Mutating a nanobody against a nuclear transport factor 2 family protein

The surface this nanobody covers is a stretch of helices, with neighbouring strands and loops, on a nuclear transport factor 2 family protein from Cryobacterium. It mixes hydrophobic side chains with charged ones. All structures and binding effects described here are computed predictions, and none has been measured.

Target sequence: MPTNFDIARAYWDAEITRDLDAIMAFYRDDATFVAPGWNLQGHDAIRGFYANASDLYPGLEVAIVHETTSGAESAFEWQSVLITSAGIRYPLRGINCMTVIGGKFAAVRSFYDTAELTSA

Starting nanobody sequence: QVQLVETGGGLVQPGGSLRLSCAASGFDFSISSMGWARQVPGKGLEWVSYINLLDVANYQDSVKGRFTISRDNAKSTVYLQMNSLKPEDTAVYYCATRTVPVGRLGVKTSWGQGTQVTVSS

Structure prediction before any mutation:
Amino acid sequence: MPTNFDIARAYWDAEITRDLDAIMAFYRDDATFVAPGWNLQGHDAIRGFYANASDLYPGLEVAIVHETTSGAESAFEWQSVLITSAGIRYPLRGINCMTVIGGKFAAVRSFYDTAELTSA
Amino acid sequence: QVQLVETGGGLVQPGGSLRLSCAASGFDFSISSMGWARQVPGKGLEWVSYINLLDVANYQDSVKGRFTISRDNAKSTVYLQMNSLKPEDTAVYYCATRTVPVGRLGVKTSWGQGTQVTVSS
């Protein structure tokens, strides 16, 4: 059985491709998603977050920095670079708190500082 | 050490089919994302398809509906079924595994040696 870490790593492998179908396969149909400026319920809403991110930042690099896991609950510290179509690179770091049930995300709460992105 | 060995390439007529295989060793295949890329003559390397541990697959638009990726965890093998082949599919096809790194940014990709697919009358 894959661990929560294995699931999260595979999810981020999908996110760096910006393939919305591959990304959304990691979410349960009734999943919740919270991030700065987003409070979402269900697949259609969550897909909207990733579609917006893909439009603004078609390029993405990610590294997992640290994991803390207790049963179905995990927190992952990450580092990333968001890359625009012009190739402008915006470093970002944060933490995702995830509930993993049956190999899929039931809940994601993402915490990062939006001030690290320029107001371009 | 990661080893990826591709087989199944060859010469085929337009409209024909081929099945590529990639035998993997040296890592935990069952939790890894596996994929295929191709090197078209005179162009750069391009991703064709990948499949993750949940068996979710993605395809380049130009092969969607014609190519099917699959995996067999018991055999540590990933497959690419290529149907309705066209001359523009002529390329060296590489098996790959790719992971988000731990501790620092970057993408770690391991490649096989490649197998030639030629679609020609």

Residues are numbered sequentially along each chain, without an antibody numbering scheme. CDR1, CDR2 and CDR3 are the binder's three recognition loops.

1. Would switching from the starting design to a variant with phenylalanine in place of Leu54 improve predicted binding? Result: No, it is a setback. This CDR2 leucine rests against Phe26 in a target helix, whereas the variant cannot be placed on the target with confidence. Both side chains are hydrophobic, so the rigid ring may simply fit less well than the smaller, branched leucine. The starting design is kept.

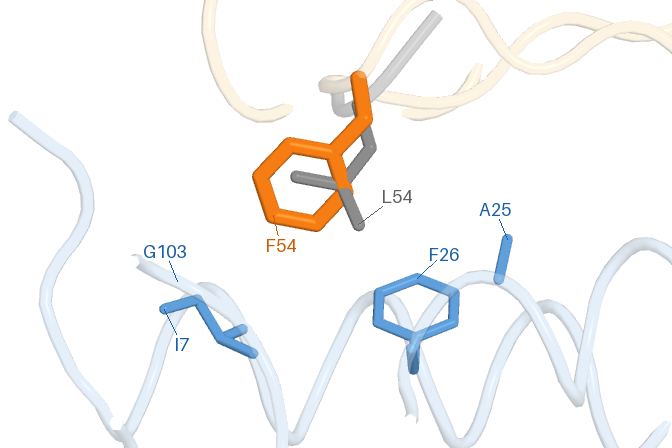
Phenylalanine in place of binder Leu54 near target Ile7, Ala25, Phe26 and Gly103, with the old side chain gray, the new one orange and target residues blue. The close-ups each come from a single predicted structure, whose polar contacts are dashed; the description keeps to bonds found in a majority of the models.

2. Does glutamate in place of Leu105 give the target a stronger predicted partner? Result: No, a weaker one. In CDR3, Leu105 lies across the target's strands, touching Glu61, Val62, Ala63, Gln79 and Ser80. The variant has no reliable bound position. Glutamate probably gives up hydrophobic contact while bringing a negative charge close to the target's Glu61. Leucine stays.

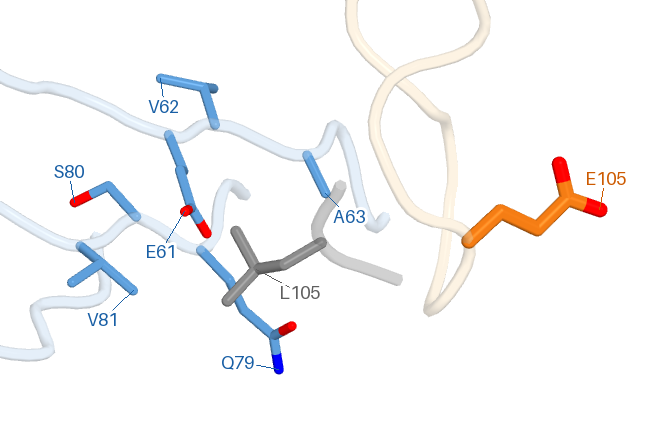
Glutamate in place of binder Leu105, laid onto the earlier design's pose, with target Glu61, Val62, Ala63, Gln79, Ser80 and Val81.

3. Is the interaction likely to be reinforced by phenylalanine in place of Asn58? Result: Yes, it is predicted to be reinforced. The CDR2 asparagine hydrogen-bonds to the target's loop residue Asp19, while the ring instead lies against helical Asp21, Ala22 and Ala25. Alanines leave room for a flat hydrophobic group, which may more than repay the lost bond. Elsewhere, binder Leu53 gains contact with target Asp6, binder Arg98 with Ile16 and binder Pro101 with Ala63, while binder Val56 leaves Ala25. This variant becomes the best design so far.

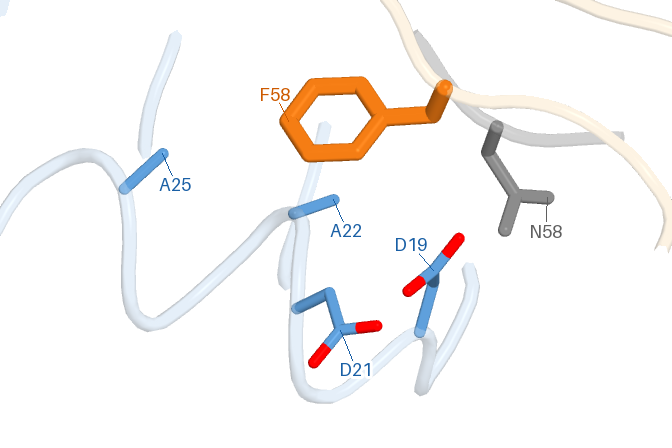
Phenylalanine in place of binder Asn58, with target Asp19, Asp21, Ala22 and Ala25.

4. What happens with tryptophan in place of both Asn52 and Leu54, plus asparagine in place of Pro101? Result: The modelled interaction loosens greatly. In the best design so far, CDR2 residues Asn52 and Leu54 touch target Phe26 and Ile7, respectively. Pro101 in CDR3 meets target Ala63 and forms a backbone hydrogen bond with Ile64. No dependable arrangement emerges for the variant. The tryptophans may crowd the helices, but the mutations come together, so none can be singled out. All are dropped.

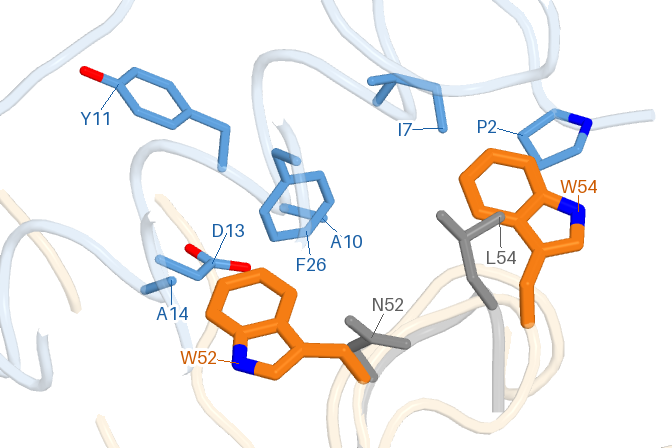
Tryptophan in place of binder Asn52 and Leu54, laid onto the earlier design's pose, with target Pro2, Ile7, Ala10, Tyr11, Asp13, Ala14 and Phe26.

5. Does tyrosine in place of Leu53 disrupt association with the target? Result: Yes, predicted association is severely disrupted. This CDR2 leucine nestles among target Pro2, Asp6, Ile7, Ala10 and Phe26, and with tyrosine the binder's placement becomes uncertain. Such an enclosed, mostly hydrophobic site probably has little room for a longer ring with a polar tip. Leu53 is retained.

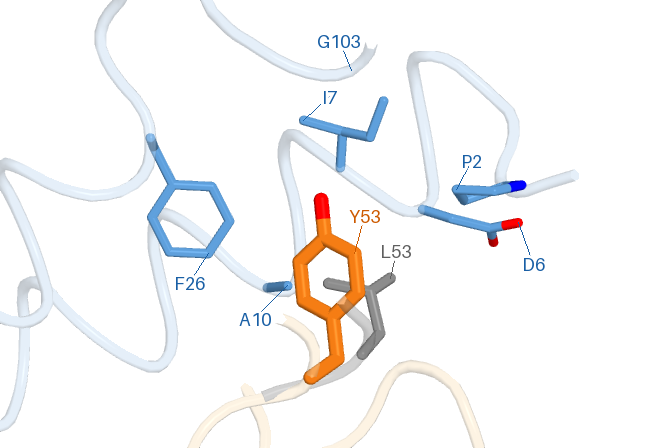
Tyrosine in place of binder Leu53, with target Pro2, Asp6, Ile7, Ala10, Phe26 and Gly103.

6. Would a variant with alanine in place of the binder's Gly103 improve on the best design so far? Result: No, it is a large predicted setback. This CDR3 glycine makes a backbone-to-backbone hydrogen bond with Ile64 in a target strand, and the variant yields no trustworthy complex. Alanine has the same backbone bonding groups, so the likely difficulty is its methyl group, which could obstruct the close approach or disfavor the loop's shape. Glycine stays.

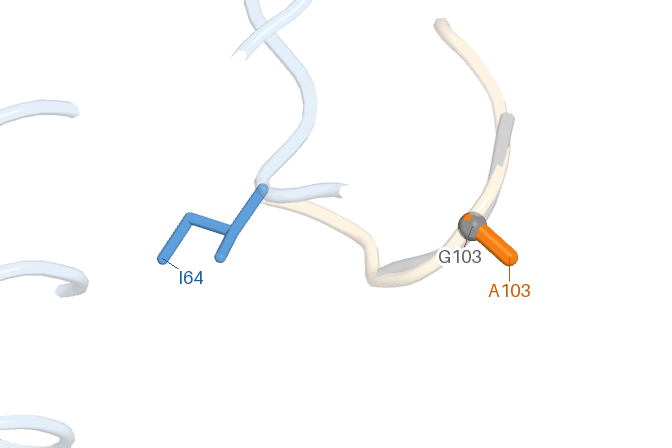
Alanine in place of binder Gly103, with target Ile64.

7. Does serine in place of Lys108 make a stronger partner for the target? Result: Yes, a stronger one is predicted. The CDR3 lysine has no lasting contact with the target, and serine only grazes target Ile16. Nearby, binder Arg98 gains contact with target Asp13 and binder Thr99 with Arg9, while binder Val100 loses touch with Ile16. The benefit therefore seems indirect, perhaps because a shorter side chain lets the loop settle differently. Ser108 joins Phe58 in the best design so far.

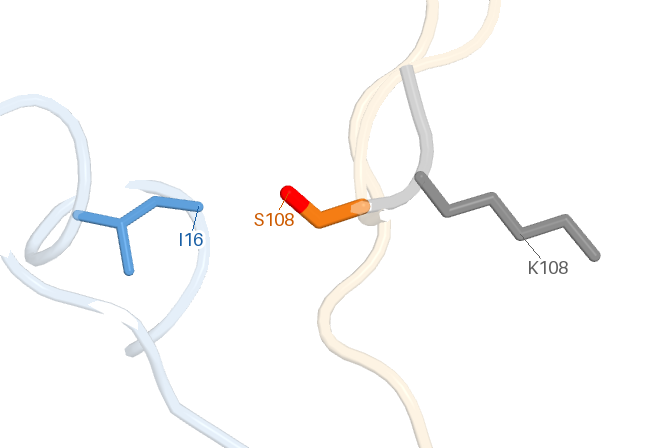
Serine in place of binder Lys108, with target Ile16.

8. Is serine in place of Thr99 likely to reinforce the interaction? Result: No, it is predicted to undermine it. The CDR3 threonine sits against the target's helical Arg9, whereas serine only brushes Arg9 and Asp13. Since both carry a hydroxyl, threonine's extra methyl group probably helps by filling space or steadying the loop. Thr99 is kept.

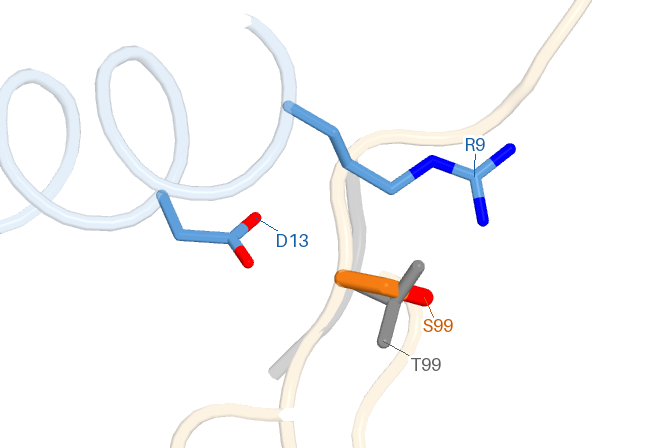
Serine in place of binder Thr99, with target Arg9 and Asp13.

9. What does isoleucine in place of Val102 do to the interaction? Result: It loosens the modelled interaction. The CDR3 valine touches target Phe5. Isoleucine keeps that contact and also reaches Arg9, but binder Thr99 loses its own contact with that arginine. In this version of the loop, the added carbon may trade one contact for a less useful one. The best design so far is unchanged.

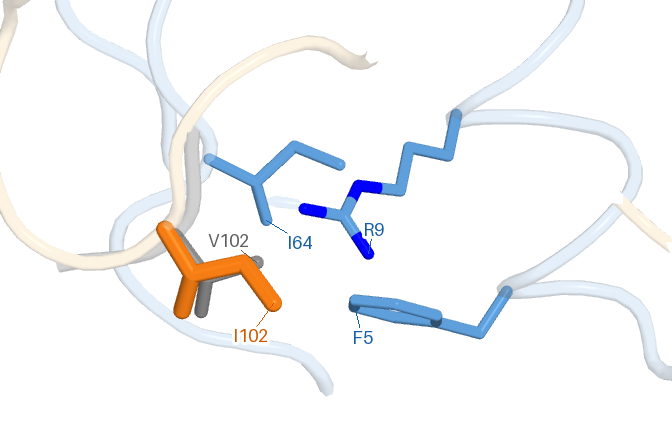
Isoleucine in place of binder Val102, with target Phe5, Arg9 and Ile64.

10. Does tyrosine in place of Val100 disrupt the binder's association? Result: Yes, the predicted disruption is large. This CDR3 valine sits between helix and strand, against target Trp12, Asp13, Val62 and Ala63, with backbone hydrogen bonding to Arg9 and Asp13. Tyrosine is left touching only Arg9. Binder Thr99 also loses Arg9, and binder Pro101 and Gly103 lose their backbone bonds to target Ile64. The ring appears too large for this recess, dislodging the loop around it. The mutation is discarded.

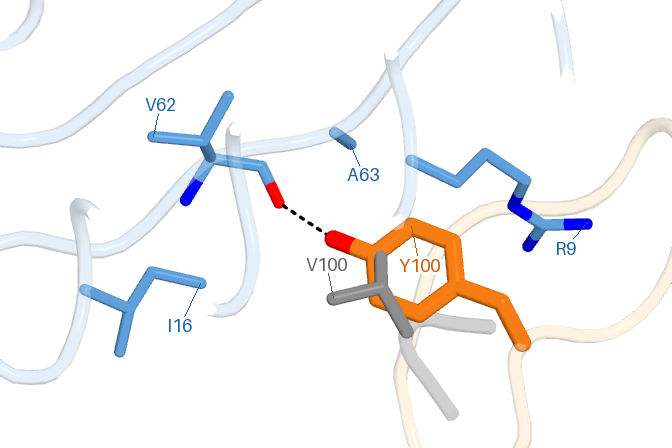
Tyrosine in place of binder Val100, with the old binder laid onto the new pose beside target Arg9, Ile16, Val62 and Ala63.

11. Would tyrosine in place of Ile31, asparagine in place of Ser33 and leucine in place of the binder's Gly103 together be an improvement? Result: No, they are a major predicted setback. Beforehand, CDR1 residue Ile31 contacts target Asp6, its neighbour Ser33 skims Asp13, and binder Gly103 bonds to the backbone of Ile64. The variant finds no convincing position. Given the alanine result, losing the glycine could be enough, so little can be concluded about the CDR1 mutations. None is kept.

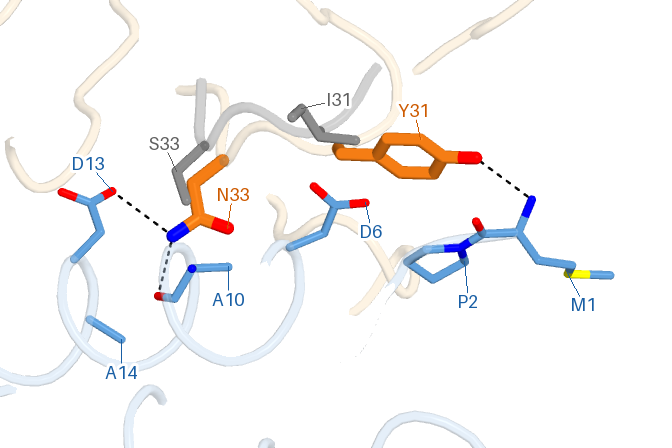
Tyrosine in place of binder Ile31 and asparagine in place of binder Ser33, with target Met1, Pro2, Asp6, Ala10, Asp13 and Ala14.

12. With Phe58 and Ser108 now present, does phenylalanine in place of Leu54 make a stronger partner? Result: No, a much weaker one is predicted. Leu54 here leans on target Ile7, and the variant again cannot be confidently positioned. The same direction in both backgrounds suggests that an aromatic ring suits this spot poorly. Leucine remains.

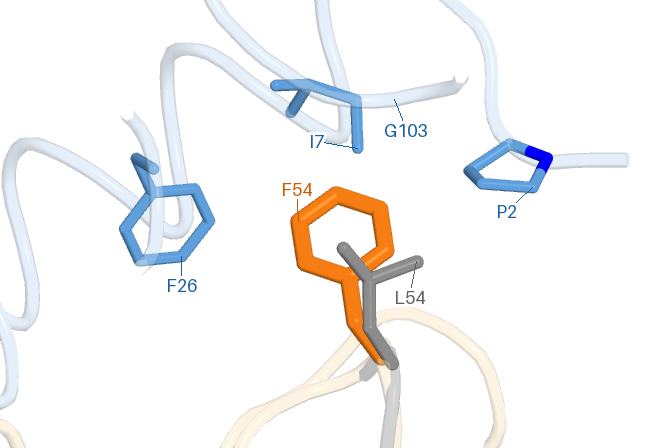
Phenylalanine in place of binder Leu54, laid onto the earlier design's pose, with target Pro2, Ile7, Phe26 and Gly103.

13. Is the interaction likely to be reinforced by phenylalanine in place of Tyr50? Result: No, it is predicted to be greatly undermined. This CDR2 tyrosine, bonded to target Thr17 in the starting design, now hydrogen-bonds to Asp19 and touches Ala22. The variant has no well-defined binding arrangement. Phenylalanine lacks only the hydroxyl, which points to that group's hydrogen bond as an important anchor. Tyr50 is retained.

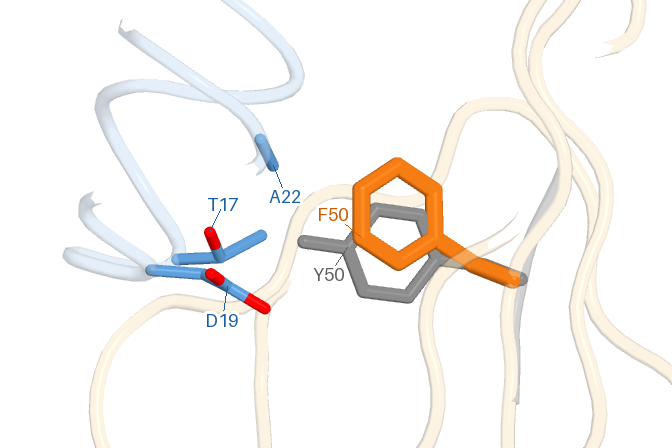
Phenylalanine in place of binder Tyr50, laid onto the earlier design's pose, with target Thr17, Asp19 and Ala22.

14. What is the effect of isoleucine in place of Val100, leucine in place of Pro101 and isoleucine in place of Val102? Result: The modelled interaction tightens greatly. Binder Ile100 preserves the backbone bonding to target Arg9 and Asp13 and the contact with Trp12 and Asp13, while exchanging Val62 and Ala63 for Arg9 and Ile64. Leu101 gives up proline's backbone bond to target Ile64 and only lightly meets Arg9, Ala63 and Ile64. Ile102 adds target Arg9 to Phe5. Elsewhere, binder Thr99 gains a hydrogen bond to Arg9, binder Leu54 reaches the target's Gly103, and binder Arg98 leaves Asp13.

Slightly larger aliphatic side chains may fill the space between helix and strand better together. No one mutation can take the credit, and Ile102 on its own was unfavorable. All three are carried forward.

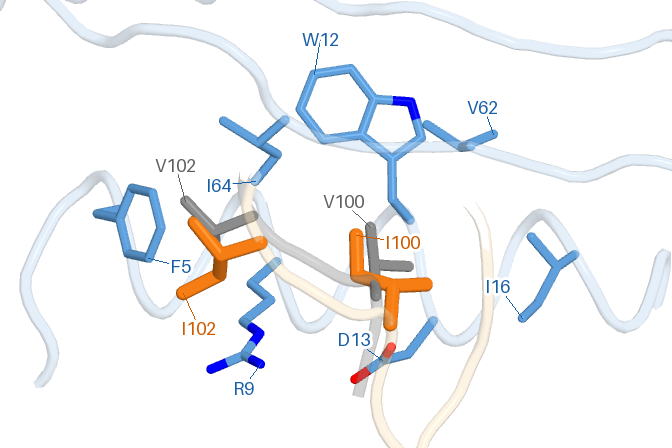
Isoleucine in place of binder Val100 and Val102, with target Phe5, Arg9, Trp12, Asp13, Ile16, Val62 and Ile64.

15. Does methionine in place of Ile31 disrupt association? Result: Yes, predicted association is badly disrupted. The CDR1 isoleucine rests against target Asp6, while the variant gives no credible bound structure. That modest contact does not explain so large an effect, although isoleucine's branched shape may support the loop better than flexible methionine. Ile31 stays.

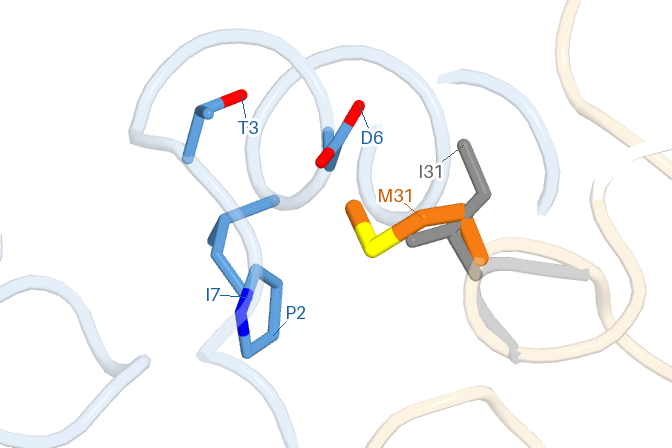
Methionine in place of binder Ile31, laid onto the earlier design's pose, with target Pro2, Thr3, Asp6 and Ile7.

The best design overall is variant 14, which carries Phe58, Ile100, Leu101, Ile102 and Ser108. It is predicted to bind far better than the starting design, and its interface is modelled with confidence.

Final nanobody sequence: QVQLVETGGGLVQPGGSLRLSCAASGFDFSISSMGWARQVPGKGLEWVSYINLLDVAFYQDSVKGRFTISRDNAKSTVYLQMNSLKPEDTAVYYCATRTILIGRLGVSTSWGQGTQVTVSS

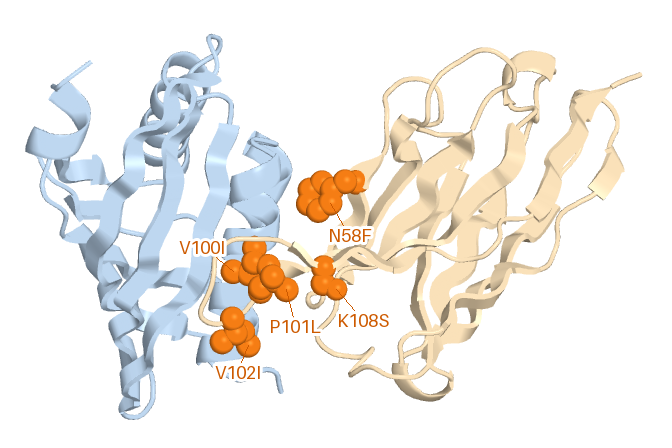
The whole final complex, with the target pale blue, the binder pale orange and side chains that differ from the start as orange spheres.

What does this target want from a binder? On its helices, the predictions favor leucines at binder positions 53 and 54 around target Phe26, isoleucine at 31 against Asp6, and phenylalanine at 58 over Asp21 and Ala22. They also favor tyrosine at 50, with a hydroxyl to offer target Asp19.

In CDR3, they favor threonine at 99 bonding to target Arg9 and Asp13, and Ile100, Leu101 and Ile102 as a set, with the isoleucines meeting target Phe5, Arg9, Trp12 and Ile64. Glycine at binder position 103 keeps the backbone bond to Ile64, leucine at 105 covers the target's strands, and serine is preferred to lysine at 108.

The predictions argue against aromatic rings at binder positions 53, 54 and 100, any side chain at 103, a negative charge at 105, methionine at 31, and trimming either the hydroxyl of Tyr50 or the methyl of Thr99.